# Side-chain chemistry at a nanobody interface with a DUF4160 protein

A protein surface that mixes carboxylates with nonpolar side chains poses a chemical problem: a binder must cover the nonpolar parts while compensating the charges for the water they lose. The site examined here, on a DUF4160 domain-containing protein from Desulfovibrionaceae, was a largely helical surface of this kind.

Target sequence: MGTIKRFGKVRLAVFGGEHGRAHFHLAGPGFQCSLDLETLEMLASDAPPAVLRQVREWARANHDVIMAAWEEWNE

Starting nanobody (VHH) sequence: QVQLQESGGGLVQAGGSLRLSCAASGSISSINVMGWYRQAPGKQRELVAAITSKGGTYYANSVKGRFTISRDNAANTVYLQMNSLKPEDTAVYYCNVKELPDYDNIDSYWGQGTQVTVSS

Structure prediction before any mutation:
Amino acid sequence: MGTIKRFGKVRLAVFGGEHGRAHFHLAGPGFQCSLDLETLEMLASDAPPAVLRQVREWARANHDVIMAAWEEWNE
Amino acid sequence: QVQLQESGGGLVQAGGSLRLSCAASGSISSINVMGWYRQAPGKQRELVAAITSKGGTYYANSVKGRFTISRDNAANTVYLQMNSLKPEDTAVYYCNVKELPDYDNIDSYWGQGTQVTVSS
Repeated sequence: MGTIKRFGKVRLAVFGGEHGRAHFHLAGPGFQCSLDLETLEMLASDAPPAVLRQVREWARANHDVIMAAWEEWNE
Repeated sequence: QVQLQESGGGLVQAGGSLRLSCAASGSISSINVMGWYRQAPGKQRELVAAITSKGGTYYANSVKGRFTISRDNAANTVYLQMNSLKPEDTAVYYCNVKELPDYDNIDSYWGQGTQVTVSS
């Protein structure tokens, strides 16, 4: 699995060997969740709202990086 | 070292079309993504469209259905076909290439930018 970006103690990662819609993972103090790559909707679990705002802003500006990682590890 | 040369910008009336090109010279890792960012005066640079070496594409919502990205891997060249242009598309458009051999160490290269101006 590969970390794509860190936001302090929170990391955004893409895992290999996954199926279904393209998605990525967040892990931080006391939480783990996953977000859909295309829509940025929460797919599982929960995360602090401030973290979600920061991550979504970054992901919209850097969708190309996350997309390339998903393809490398899962396609 | 990757060098990028953009072309195809200019002045066009609303509803018109332009085709942007960006040729990359030098050695590029097989795991890469090419794309276009744009920046209008007083705004942040935004990702417009991207295409991976395996052909995956992304489009910003504001350009879906109007813009088409493509690439020629043999020529290391990325293209942006811009149709149905609106005054809101006025910006400097920057070619971008990212090499992803190591996701903790992404090399990013930028063109000098090409102006696109859409008059009403």

All structures and effects on binding were computed from models of the interface, and none was measured. Numbering runs sequentially along each chain, without an antibody scheme. Residues belong to the nanobody unless marked as the target's.

## CDR2 and CDR3 along the helical face

The first candidate combined K54R, L100G and Y103R. In the starting lead, K54 of CDR2 lay against target E71, while in CDR3 L100 covered target V65 and A68, and Y103 met target I4, A69 and W73. Predicted binding was reduced. No reliable pose emerged, although the loss of nonpolar surface from CDR3 was a plausible cause.

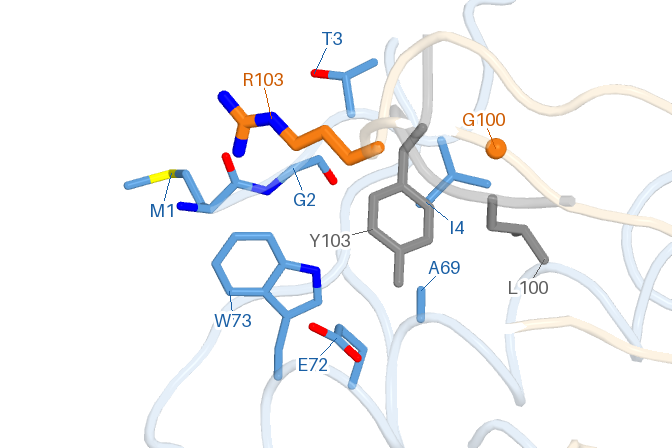
Y103R and L100G are laid onto the earlier pose near target I4, A69, E72 and W73, with old side chains gray, new ones orange and target residues blue. Here and below, any dashes link polar atoms that lie close in one sampled model; the text counts only contacts that most of the models share.

G56E and Y58L altered CDR2, where the G56 backbone hydrogen-bonded to target E71 and Y58 rested on target H63 and M67. The pair was expected to reduce affinity, and the nanobody's placement was uncertain. Repulsion from target E71 or loss of the aromatic ring could have been responsible.

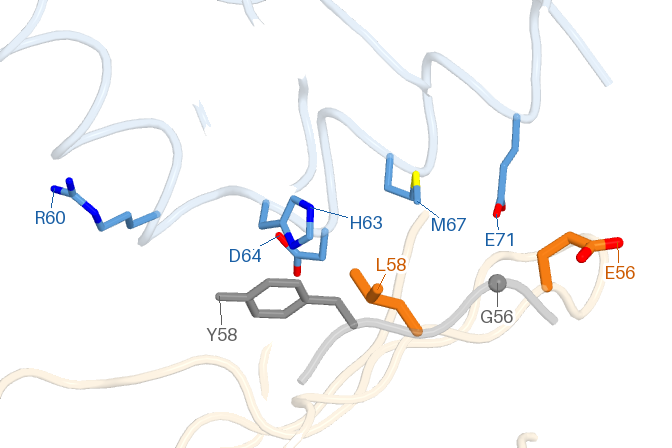
Y58L and G56E are shown with target H63, M67 and E71.

Y58L was next combined with V33H and K98H. V33 of CDR1 touched target D64 and A68, and K98 of CDR3 lay along target D64 and V65, forming a salt bridge with the aspartate. Predicted binding was greatly reduced, leaving no dependable pose. Histidine, shorter and mostly neutral, probably substituted poorly for lysine, though any of the replacements may have contributed.

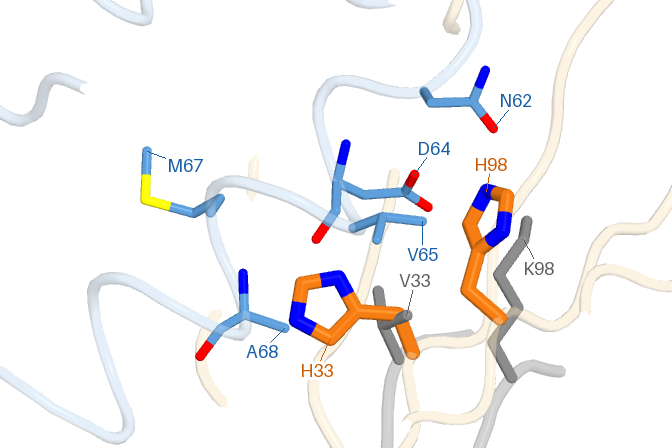
V33H and K98H appear beside target D64, V65 and A68.

Another candidate carried I31M, Y58F and D104S. I31 of CDR1 contacted target E72, Y58 covered target H63 and M67, and D104 of CDR3 formed a salt bridge with target R6. Predicted binding was essentially unchanged, so the starting design remained the current lead. M31 and F58 kept the same partners, suggesting that the tyrosine hydroxyl was dispensable. S104 gave up the salt bridge and only grazed target T3, and L100 lost contact with target A68.

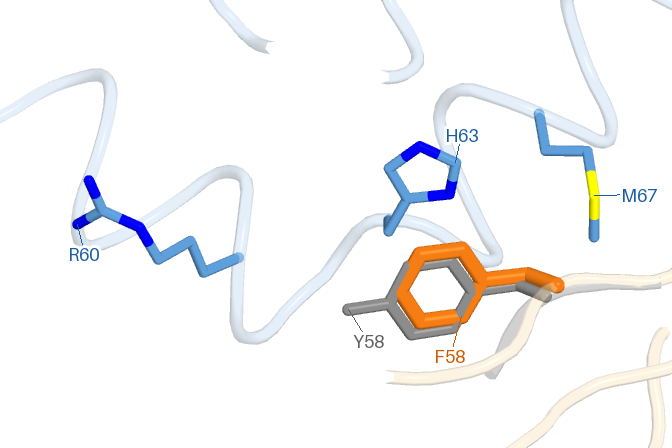
Y58F is drawn with target R60, H63 and M67.

## The target strand and the interface margins

G56A, E99D and D104E were introduced together. G56 had supplied the backbone hydrogen bond to target E71, E99 of CDR3 had no stable partner, and D104 had paired with target R6. Predicted binding was greatly improved, and this candidate became the current lead. E104 retained the salt bridge and also reached T3 on the target's strand. A56 traded the hydrogen bond for contact with target M67, while D99 remained unengaged. Y103 gained contact with target V65 and a hydrogen bond to target E72, whereas T52 and L100 drew away from target M67 and A68, respectively. The longer acid and the added methyl may both have tightened the fit, but their effects were not separated.

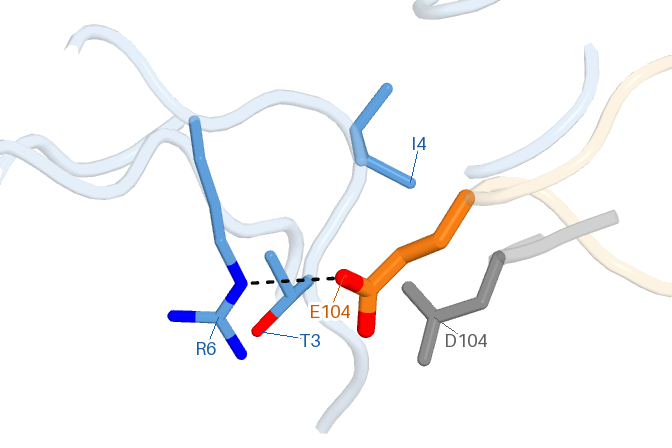
D104E is shown with target T3, I4 and R6.

P101R replaced a CDR3 proline that had no persistent contact with the target. It was expected to enhance affinity and was carried forward. R101 found no persistent partner either, so the contacts did not explain the gain. Altered loop flexibility or longer-range attraction to the acidic helix were possibilities.

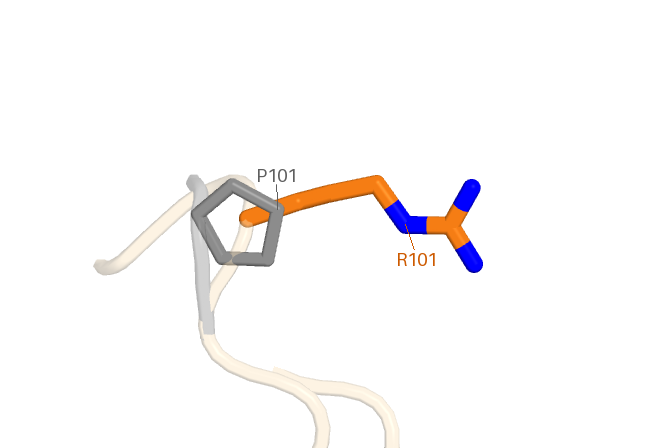
P101R is shown with no target residue near enough to be drawn.

I31L and Y58N changed the residue touching target E72 and the ring over target H63 and M67. Predicted binding was reduced. L31 kept its contact, while N58 hydrogen-bonded to target H63 but no longer covered target M67. K54 and A56 gained hydrogen bonds to target E71, yet in the framework Y37 lost its bond to the backbone of target A61, and L47 left target H63 and D64. A small amide apparently could not replace the ring's broad surface.

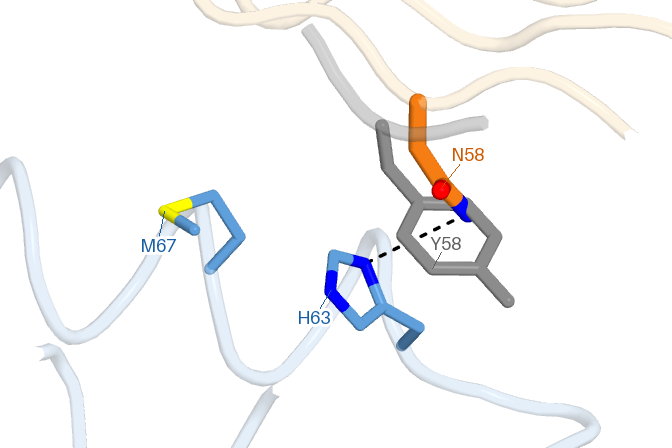
Y58N appears with target H63 and M67.

I31V alone shortened the side chain lying against target E72. With predicted binding about the same, it was not adopted. V31 only brushed the glutamate, and the A56 backbone gained a hydrogen bond to target E71. Close packing at position 31 therefore seemed to matter little.

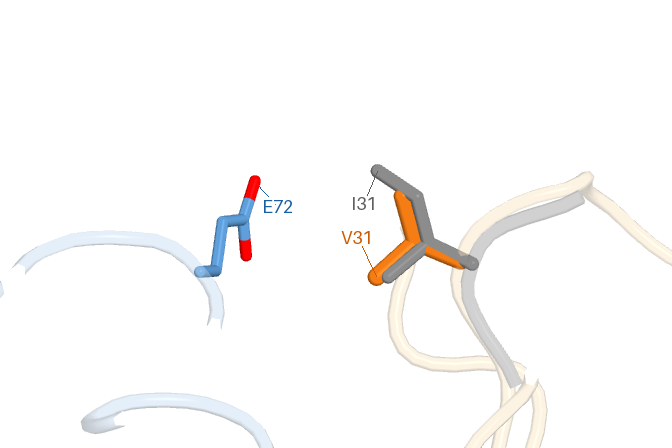
I31V is drawn beside target E72.

## Around target D64

K98S removed the lysine that paired with target D64 and lay against target V65. This single replacement was expected to reduce affinity sharply. The complex could not be modelled reliably, probably because serine offered neither the charge to balance the aspartate nor the length to cover the valine.

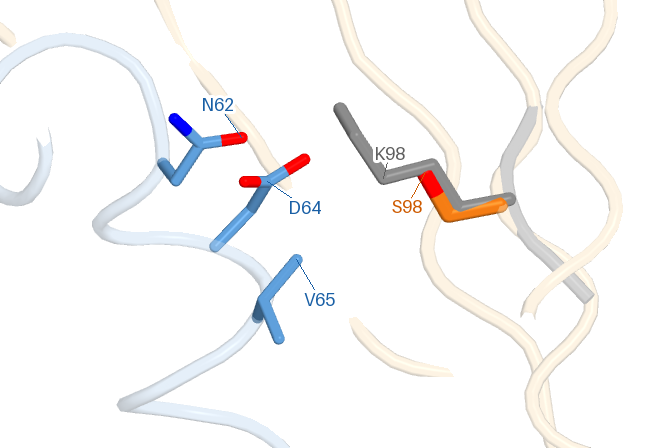
K98S is laid onto the earlier pose near target N62, D64 and V65.

V33Q and E104R replaced the valine against target D64 and the glutamate that engaged target T3 and R6. Predicted binding was greatly reduced, and the pose was unresolved. Arginine facing arginine was a likely source of repulsion, though glutamine may also have crowded the helix.

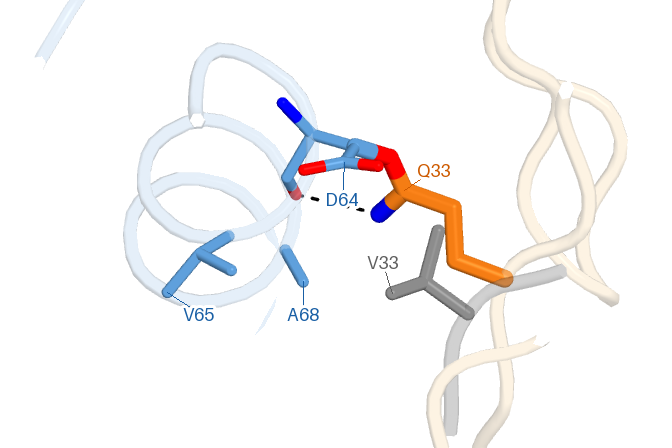
V33Q is shown with target D64, V65 and A68.

V33N was paired with I106V, at positions that touched target D64 and, from CDR3, target V65. Predicted binding was improved, and both replacements entered the current lead. N33 stayed against target D64 and hydrogen-bonded to both its side chain and backbone, while V106 kept only marginal contact with target V65. Y103 exchanged its contact with target V65 and its bond to the backbone of target A69 for equivalent interactions with target A68. A short amide plausibly suited the aspartate better than valine had, although V33N was not tested alone.

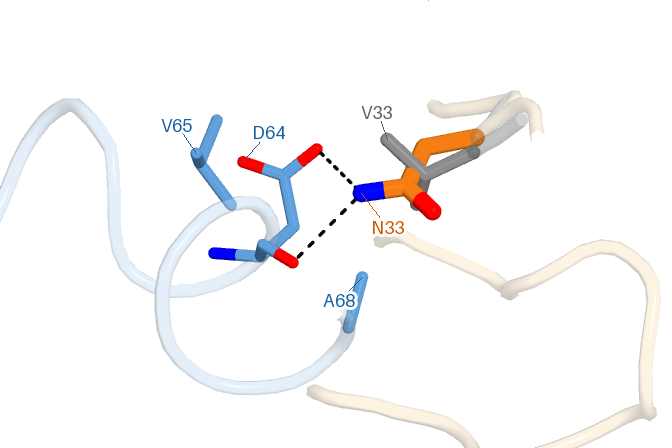
V33N is shown with target D64, V65 and A68.

## The CDR3 tip and flanking loop positions

Y103W enlarged a ring that sat among target I4, A68, A69 and W73 and hydrogen-bonded to target E72 and the backbone of target A68. Predicted binding was effectively unchanged, and tyrosine was retained. W103 lacked those hydrogen bonds but covered the same residues and target E72, with which K54 gained a salt bridge. The added contacts may have offset the lost bonds.

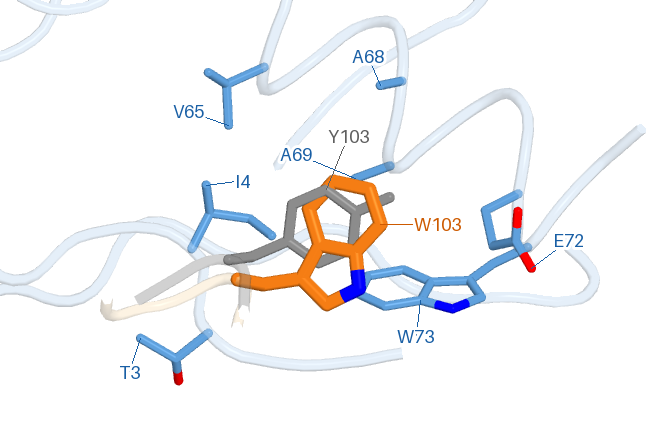
Y103W appears among target I4, A68, A69, E72 and W73.

L100N and E104F changed the leucine on target V65 and the glutamate on target T3 and R6. A large reduction in predicted affinity followed, without a trustworthy pose. Because serine had been tolerated at position 104, loss of the salt bridge seemed an incomplete explanation. The bulk of phenylalanine, or a polar amide against valine, may have added to the cost.

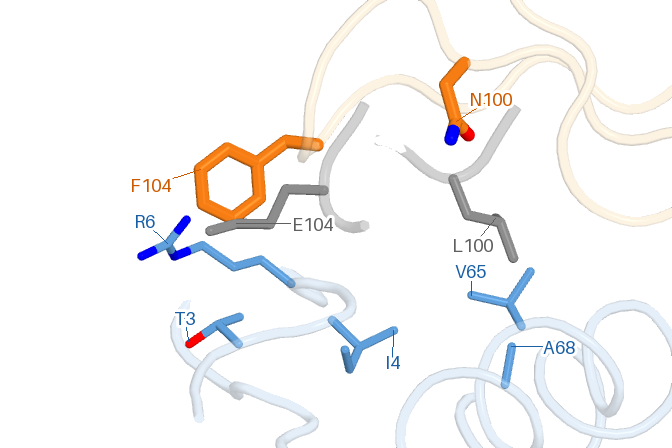
E104F and L100N are drawn with target T3, R6 and V65.

T57S removed a methyl group from a CDR2 residue that only skimmed target M67. It left predicted binding unchanged and was not kept. S57 made the same glancing contact, consistent with a peripheral role.

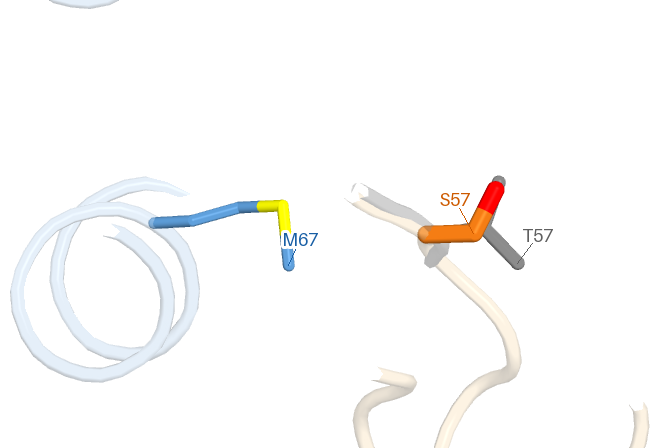
T57S is shown beside target M67.

I31R and K98N replaced the isoleucine, by then scarcely touching target E72, and the lysine that engaged target D64 and V65. Together they were expected to reduce affinity. R31 formed a salt bridge with target E72 and V106 settled against target V65, but N98 offered only a hydrogen bond to target D64. The new ion pair at the margin apparently did not compensate for the central one.

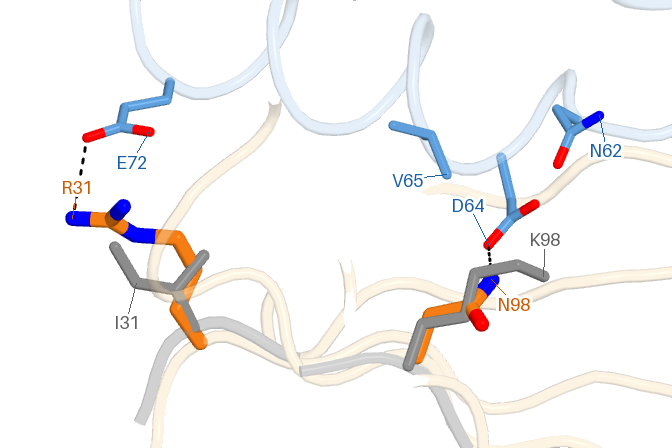
K98N and I31R appear with target D64, V65 and E72.

Y103N put a small amide in place of the ring lying among target I4, A68, A69 and W73. Predicted binding was greatly reduced. N103 merely grazed target I4, and L100 lost contact with target V65. Given the tolerance of tryptophan, a large aromatic surface here probably held this part of CDR3 against the target.

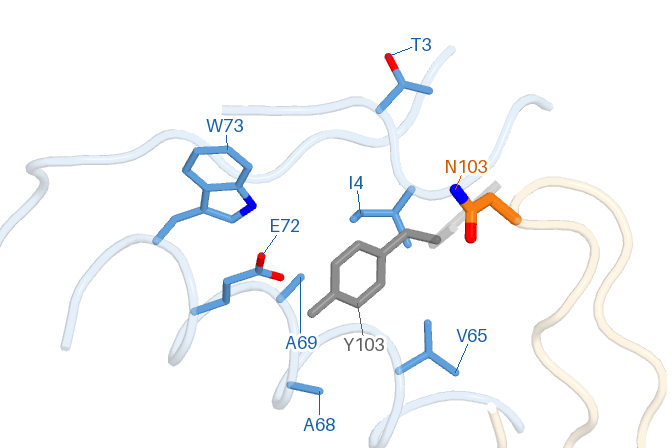
Y103N is drawn with target I4, A68, A69, E72 and W73.

## The interface as a whole

The best design was the candidate that introduced V33N and I106V, which also carried G56A, E99D, P101R and D104E. Its interface was modelled with confidence, and its predicted binding was greatly improved over the start.

Final sequence: QVQLQESGGGLVQAGGSLRLSCAASGSISSINNMGWYRQAPGKQRELVAAITSKGATYYANSVKGRFTISRDNAANTVYLQMNSLKPEDTAVYYCNVKDLRDYENVDSYWGQGTQVTVSS

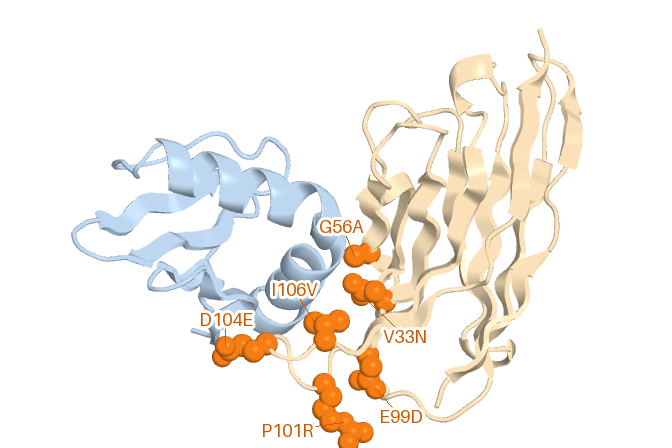
The final complex is shown with the target pale blue, the nanobody pale orange and side chains that differ from the start as orange spheres.

The predictions most clearly favored a lysine at position 98, paired with target D64, and a large aromatic residue at 103, tyrosine or tryptophan, spanning target I4, A68, A69 and W73. Combined replacements gave less direct support for asparagine at 33 bonded to target D64, an aromatic ring at 58 over target H63 and M67, leucine at 100 on target V65, and glutamate at 104 facing target R6. Arginine at 101 was favored without a steady contact, while positions 31 and 57 tolerated conservative changes. Y37, L47, A50, T52 and K54 completed the helical interface, and framework K64 paired with target E38, but none was tested alone.

The predictions disfavored small polar residues at 98 and 103. Less certainly, they also argued against nonaromatic residues at 58, glutamine or histidine at 33, glycine or asparagine at 100, and arginine or phenylalanine at 104.